The starting design is a nanobody that sits against a mostly helical surface of a minor capsid protein from Ruminococcus.

Target sequence: MINFVGLKLNANFDVERKKYFAEAQKTIDSEVLRLSDPYVPFRTGMMKKSGISGTKIGSGVIEYTAPYAKEQYYVNRGLGKEGMNRKKGTKGLRGPFFFERMKADHKEEILKRVSRKI

Starting design: QVQLVESGGGSAQPGGSLRLSCAVSGSSFYPLIMGWFRQAPGKQRELVARIRRLDGSTNYADSVKGRFTISRDNGWNTVYLQSNSLKPEDSAVYYCNVIALNLDILRPYDYWGQGTQVTVSS

Co-folded model of the target and the binder:
Amino acid sequence: MINFVGLKLNANFDVERKKYFAEAQKTIDSEVLRLSDPYVPFRTGMMKKSGISGTKIGSGVIEYTAPYAKEQYYVNRGLGKEGMNRKKGTKGLRGPFFFERMKADHKEEILKRVSRKI
Amino acid sequence: QVQLVESGGGSAQPGGSLRLSCAVSGSSFYPLIMGWFRQAPGKQRELVARIRRLDGSTNYADSVKGRFTISRDNGWNTVYLQSNSLKPEDSAVYYCNVIALNLDILRPYDYWGQGTQVTVSS
Repeated sequence: MINFVGLKLNANFDVERKKYFAEAQKTIDSEVLRLSDPYVPFRTGMMKKSGISGTKIGSGVIEYTAPYAKEQYYVNRGLGKEGMNRKKGTKGLRGPFFFERMKADHKEEILKRVSRKI
Repeated sequence: QVQLVESGGGSAQPGGSLRLSCAVSGSSFYPLIMGWFRQAPGKQRELVARIRRLDGSTNYADSVKGRFTISRDNGWNTVYLQSNSLKPEDSAVYYCNVIALNLDILRPYDYWGQGTQVTVSS
């Protein structure tokens, strides 16, 4: 019963839509990593490196593979290098909940860039 | 969760008008593109009209240009299709389509309404 192979009128529609979303997800993953970097706790740079090496662009999953990533996400105090609560030295944005804080600051920029790719 | 509810379908005479509406509700989503597709019996689903949030640009099928107008409310919670000068060949099930970003996980999704029948008498 393969006569519908010649009647796959909707088959190209589905393929085109799947391609659409795959390309958009690559853009989102790349932007999230880039925009998140200033917010990610920094001591040796291992958190940043683990995000780059741990994340598969296009997957829709942003992953930091450093062993202490979960702890730093919830309990980092923002006192380190470029920290949001730093008392001495250069103050910055690094600290806990860096994904949520990045989203709050860059939501419009992410939406604009994704919109250009769809 | 995102829900799409179409309304405004029904019967019309040739030369008549119908206004289709699609109400979009849900949490943690951001519409990027809204549009209307239609499918007549024995035919494939085809784009009727589409509007992009980025720049407000629109696209229409050649068969409806000058007769149909897509629009939306300021909040992008409702998309409309003003369908004028209706012809029997416009008879179809009309589907609302929304491409939106889920704001919690930053993932795009393709949402479809259940469809509303438009019938133009011959």

Residues are numbered sequentially along each chain, not by an antibody scheme. However plausible they look, the structures and binding effects described here are computed, and none has been measured.

The binder's CDR3 supplies most of the contacts, reaching the target's Arg17, Phe21, Gln25 and Ile28 on one side and its Phe99, Lys103 and Lys107 on the other. CDR1 and CDR2 meet the end of the target chain, from Leu111 to Ile118, while the framework's Phe37 and Trp112 rest on target Phe13. Each variant makes one or two swaps in the parent sequence, meaning the best binder so far.

The thing to know about L54V is that it leaves the predicted interaction with the target about the same. In CDR2, Leu54 lies against the target's Lys112 and Ser115, whereas the shorter valine meets Ser115, Arg116 and Ile118. Contacts with target Tyr20 appear as some CDR3 contacts fade, which may amount to an even trade. The parent stays.

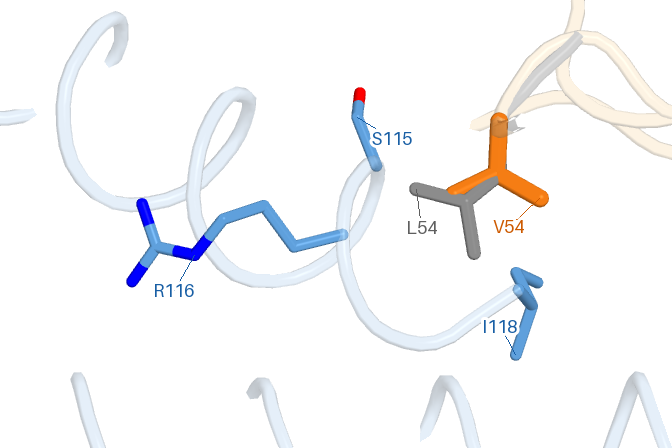
L54V near target Ser115, Arg116 and Ile118, with the old binder laid onto the new pose, the old side chain gray, the new one orange and target residues blue. The close-ups each come from a single predicted structure, whose polar contacts are dashed; only those that persist from model to model count as bonds in the text.

L103D/L106Q probably leaves the binder holding the target far less tightly. In the parent, CDR3's Leu103 leans on target Lys107, and Leu106 on target Phe99 and Lys103. The variant cannot be placed reliably on the target and is dropped. Polar side chains may suit this patch of aromatic ring and lysine stems poorly, though neither swap can be blamed separately.

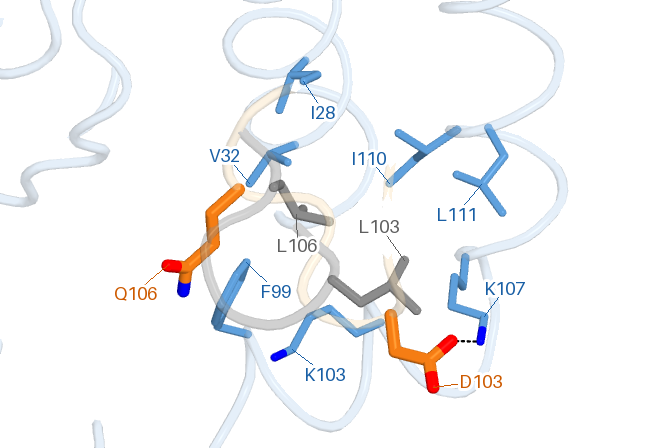
L103D/L106Q with target residues including Phe99, Lys103 and Lys107.

The computed effect of P108V on binding is neutral. CDR3's Pro108 rests on the target's Phe21 and Ile28. Valine keeps both, adds Ala24 and makes a backbone hydrogen bond to Gln25, plausibly using the amide hydrogen that proline lacks. These additions bring no clear benefit, and the proline stays for now.

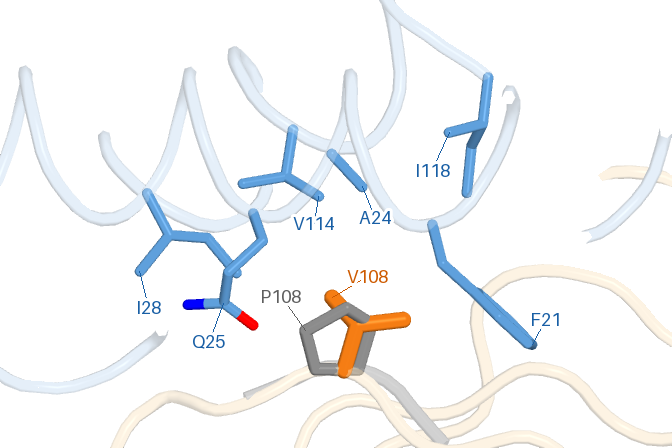
P108V with target Phe21, Ala24, Gln25 and Ile28.

For L32F/I99L, predicted binding to the target is higher. CDR1's Leu32 only grazes the target's Leu111, Val114, Ser115 and Ile118, while the larger phenylalanine settles against them. In CDR3, position 99 keeps target Phe21 and trades Ile118 for Tyr20, and binder Arg50 gains a salt bridge to target Glu16. Fuller hydrophobic packing may help, but the credit belongs to the pair, and both swaps enter the parent sequence.

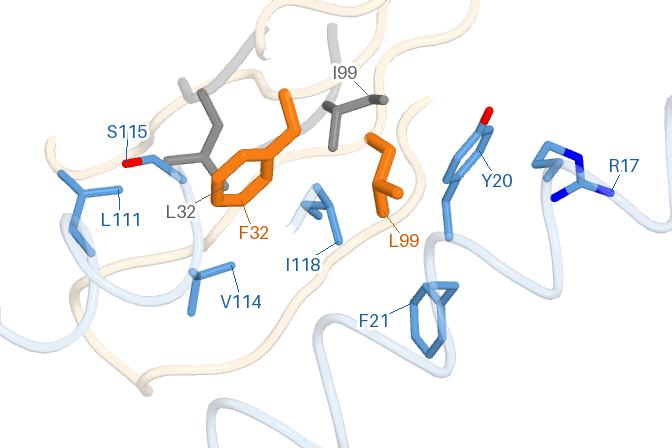
L32F/I99L with target Tyr20, Phe21, Leu111, Val114, Ser115 and Ile118.

Variant L54D has a much lower predicted affinity than this parent. Leu54 now lies on the target's Arg116 and Ile118, but aspartate reaches only Ser115 and forms no salt bridge with the arginine. The binder also loses its contacts with target Tyr20 and Glu16. A negative charge left without a partner may be costly, although the contacts do not fully explain so large a drop. Leucine is retained.

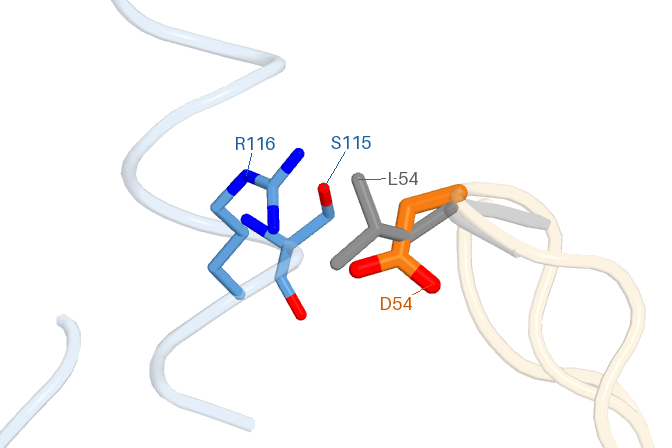
L54D near target Ser115 and Arg116, with the old binder laid onto the new pose.

L106Q/R107K, compared with the parent sequence, is expected to produce far looser binding. Leu106 covers the target's Phe99, Lys103 and Lys107, while Arg107 only brushes its Gln25, Ile28 and Gly60. No dependable pose emerges, and the pair is discarded. Since lysine preserves the charge and L106Q also figured in the earlier polar pair, suspicion falls on the glutamine, without being proof.

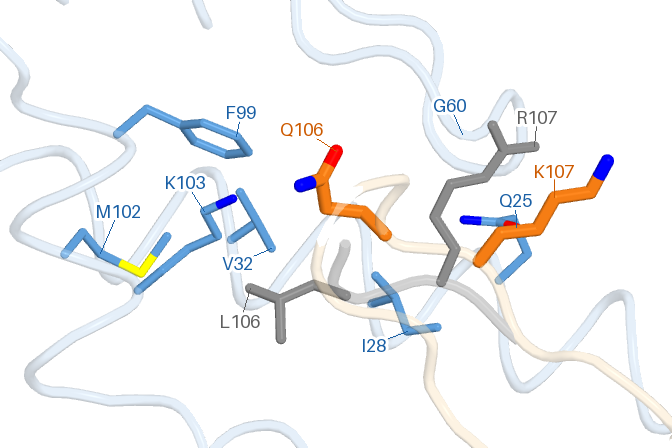
L106Q/R107K with target Gln25, Ile28, Gly60, Phe99 and Lys103.

The main point about L101W is that it greatly weakens the modelled interaction. CDR3's Leu101 fits between the target's Ile28 and Leu111, which belong to different helices. With tryptophan, the binder has no trustworthy placement, so there are no new contacts to read. The indole ring may simply be too bulky for that space, and the swap is not kept.

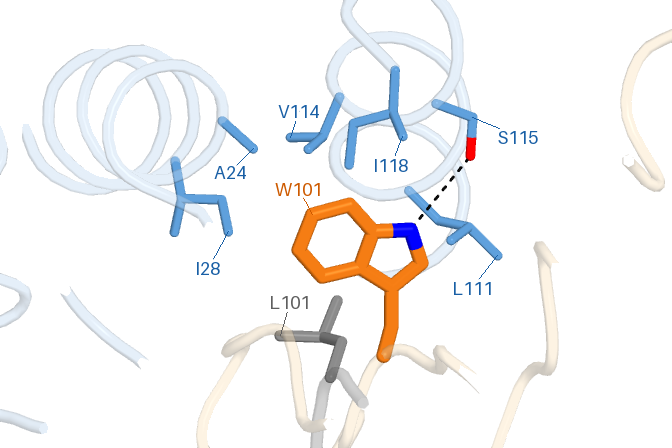
L101W with target residues including Ile28 and Leu111.

L99V probably leaves the binder gripping the target more tightly. Leu99 touches the target's Tyr20 and Phe21, whereas valine touches Phe21 and Ile118, and the pose shifts. The Tyr20 contacts and the Glu16 salt bridge go, while binder Leu103 regains a backbone hydrogen bond to target Lys103 and binder Arg107 settles on target Gly60. The smaller side chain seems to let CDR3 seat better, and Val99 joins the parent.

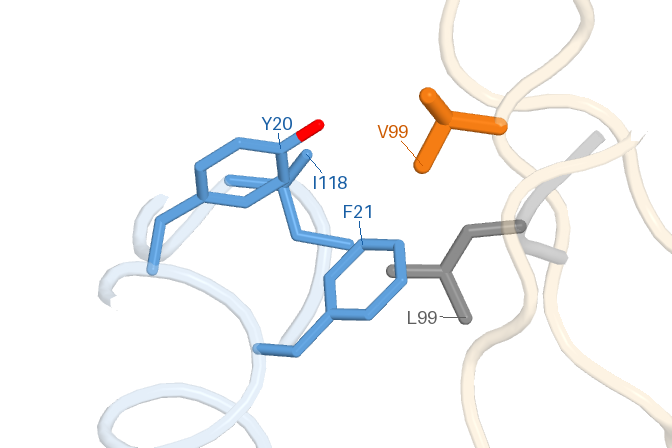
L99V with target Tyr20, Phe21 and Ile118.

The predicted effect of L106V/Y109F is strongly detrimental. Valine at 106 touches the target's Ile28, Val32, Lys103 and Ile110 but gives up leucine's contact with Phe99. Tyr109, also in CDR3, hardly meets target Asp14 and Phe21, and phenylalanine there has no steady partner. Binder Leu103 loses its backbone hydrogen bond as well. Reaching Phe99 may matter more than hydrophobicity alone, but the missing tyrosine hydroxyl could contribute. Neither swap is kept.

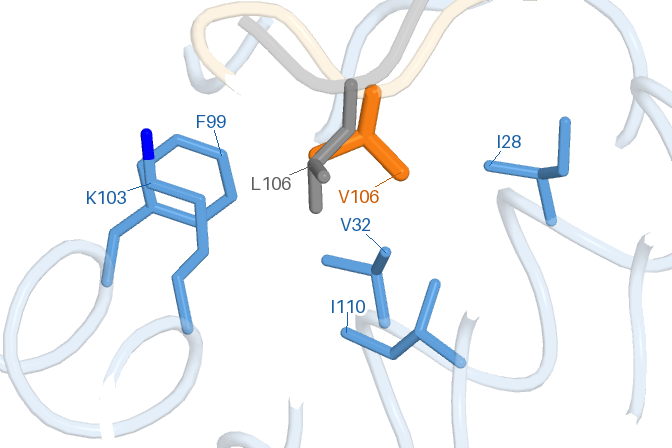
L106V with target Ile28, Val32, Phe99, Lys103 and Ile110.

For P108L, computed binding is higher. Pro108 in this parent rests only on target Phe21. Leucine keeps that contact, extends to target Ile118 and hydrogen-bonds through its backbone to target Gln25. Binder Leu106 also gains contacts with target Gln25 and Val32, and framework Arg45 meets target Phe13. Valine made the same backbone bond without benefit, so leucine's longer reach may be the difference, though the parents differ too. Leu108 is carried forward.

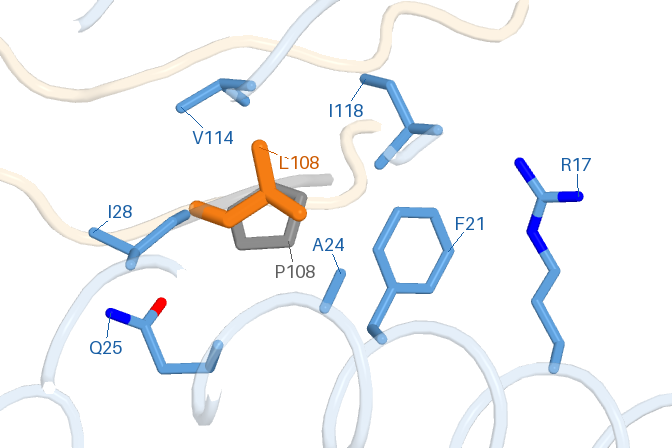
P108L with target Phe21, Gln25 and Ile118 among the surrounding residues.

Variant L54N has a predicted affinity similar to the parent's. Leucine and asparagine both lie against target Ser115, and nothing changes elsewhere. Asparagine is close to aspartate in shape but uncharged, which suggests that charge, more than polarity, was the trouble with L54D in its earlier parent. Leu54 stays.

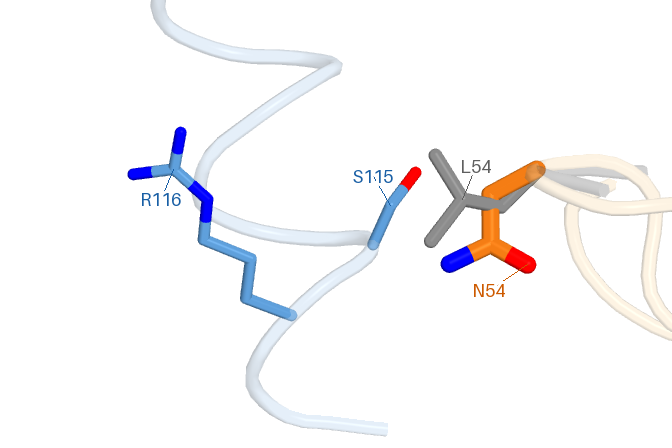
L54N beside target Ser115 and Arg116.

F32L, set against the parent sequence, is expected to give equivalent binding. Phe32 spans the target's Leu111, Val114, Ser115 and Ile118, while the restored leucine holds only Ile118, and binder Leu106 picks up target Ile110. The ring's broader coverage therefore seems dispensable in this background, which cautions against crediting it with the earlier gain from L32F/I99L. The parent keeps Phe32.

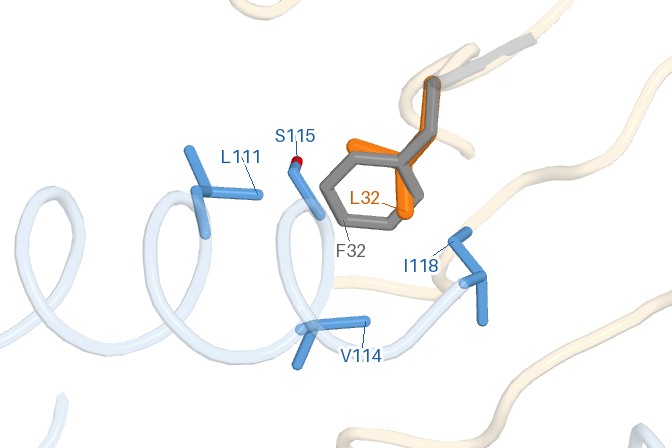
F32L with target Leu111, Val114, Ser115 and Ile118.

What matters about R52F is that it leaves the predicted interaction essentially unchanged. CDR2's Arg52 donates a hydrogen bond to the backbone of target Ile118, which phenylalanine cannot do and barely reaches. That bond apparently adds little, perhaps because water competes for the end of the chain. Arginine remains in the parent.

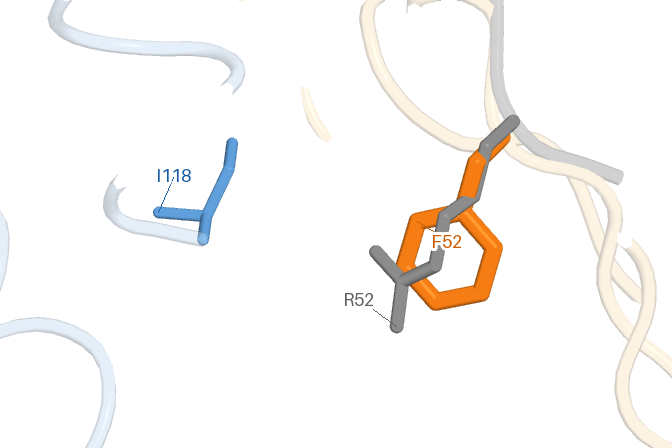
R52F beside target Ile118.

L54Y probably leaves the binder holding the target just as tightly. Tyrosine preserves leucine's contact with target Ser115 and adds a hydrogen bond to target Arg116. An exposed bond of this kind may do little more than replace one to water, and the position appears tolerant of uncharged side chains of quite different sizes. The swap is not adopted.

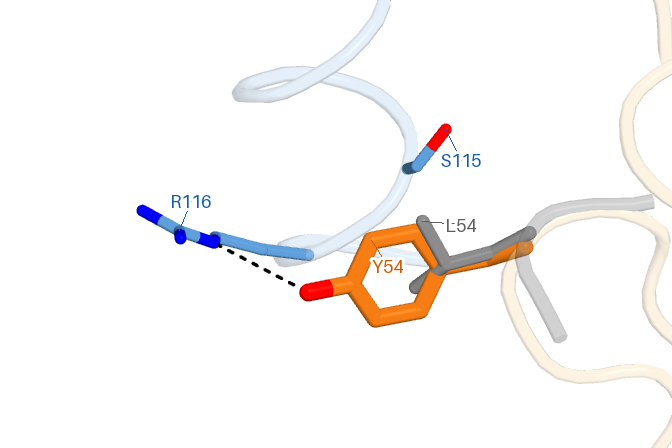
L54Y beside target Ser115 and Arg116.

The modelled effect of F32Y/L103I is neutral. Tyr32 keeps the phenylalanine's packing and adds a hydrogen bond to the backbone of target Leu111. Ile103 loses leucine's backbone bond to target Lys103 and only skims target Lys107. A gain and a loss may cancel, or both may be minor. The parent is unchanged.

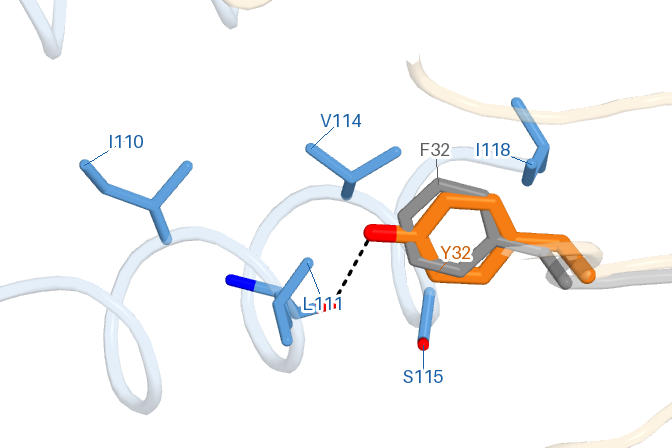
F32Y with target Ile110, Leu111, Val114, Ser115 and Ile118.

For L106G, predicted binding is far lower. Glycine keeps the backbone hydrogen bond to target Gln25 but has no side chain to cover the target's Val32, Phe99 and Lys103. The pose shifts, and a new salt bridge from binder Asp104 to target Lys103 does not compensate. This lone swap points to Leu106 as a hydrophobic anchor, although glycine may also loosen the loop. Leucine stays.

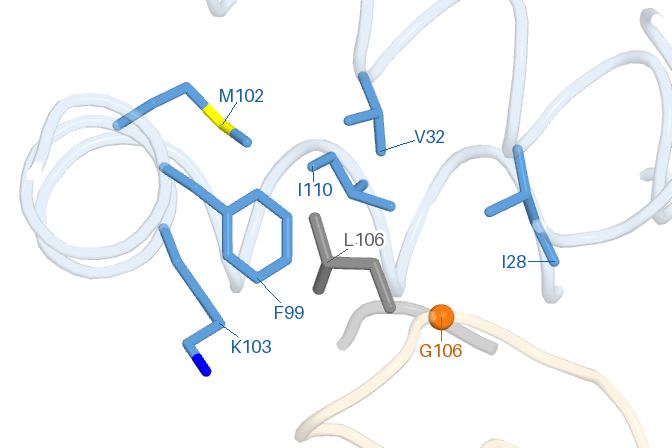
L106G with target residues including Val32, Phe99 and Lys103.

The best design overall carries L32F/I99V/P108L. It is predicted to bind far better than the starting design, with a confidently modelled interface.

Final design: QVQLVESGGGSAQPGGSLRLSCAVSGSSFYPFIMGWFRQAPGKQRELVARIRRLDGSTNYADSVKGRFTISRDNGWNTVYLQSNSLKPEDSAVYYCNVVALNLDILRLYDYWGQGTQVTVSS

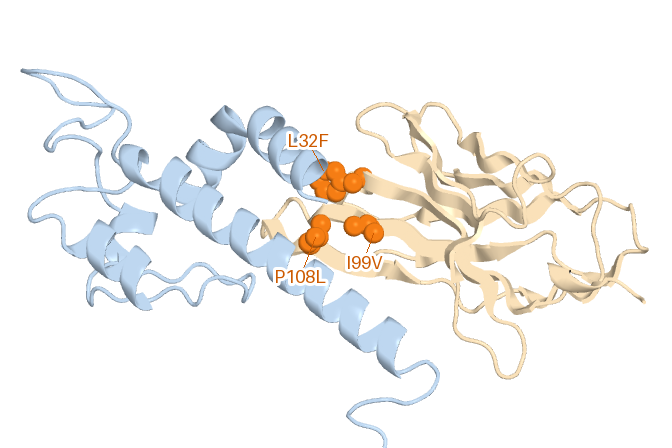
The whole final complex, with the target pale blue, the binder pale orange and the side chains that differ from the start as orange spheres.

The predictions favor a binder whose CDR3 sets well-sized aliphatic side chains against the target's helices. Leucine at 106 has the strongest support, covering target Val32, Phe99 and Lys103, and every variant that replaces it fares much worse. Around target Phe21 and Ile118, the preference is for a compact valine at 99 and a longer leucine at 108, while 101 favors leucine over tryptophan. CDR3 backbone bonds to target Gln25 and Lys103 accompany this packing. The salt bridge from binder Asp110 to target Arg17 and the framework's cover of target Phe13 also feature, though no swap tests those binder residues.

CDR1 and CDR2 allow more freedom. Position 32 accepts leucine or an aromatic ring, 52 can give up its hydrogen bond, and 54 takes varied uncharged residues. The predictions argue against aspartate at 54, great bulk at 101, and smaller or polar replacements at 106, and they show no clear reward for extra hydrogen bonds near the end of the target chain.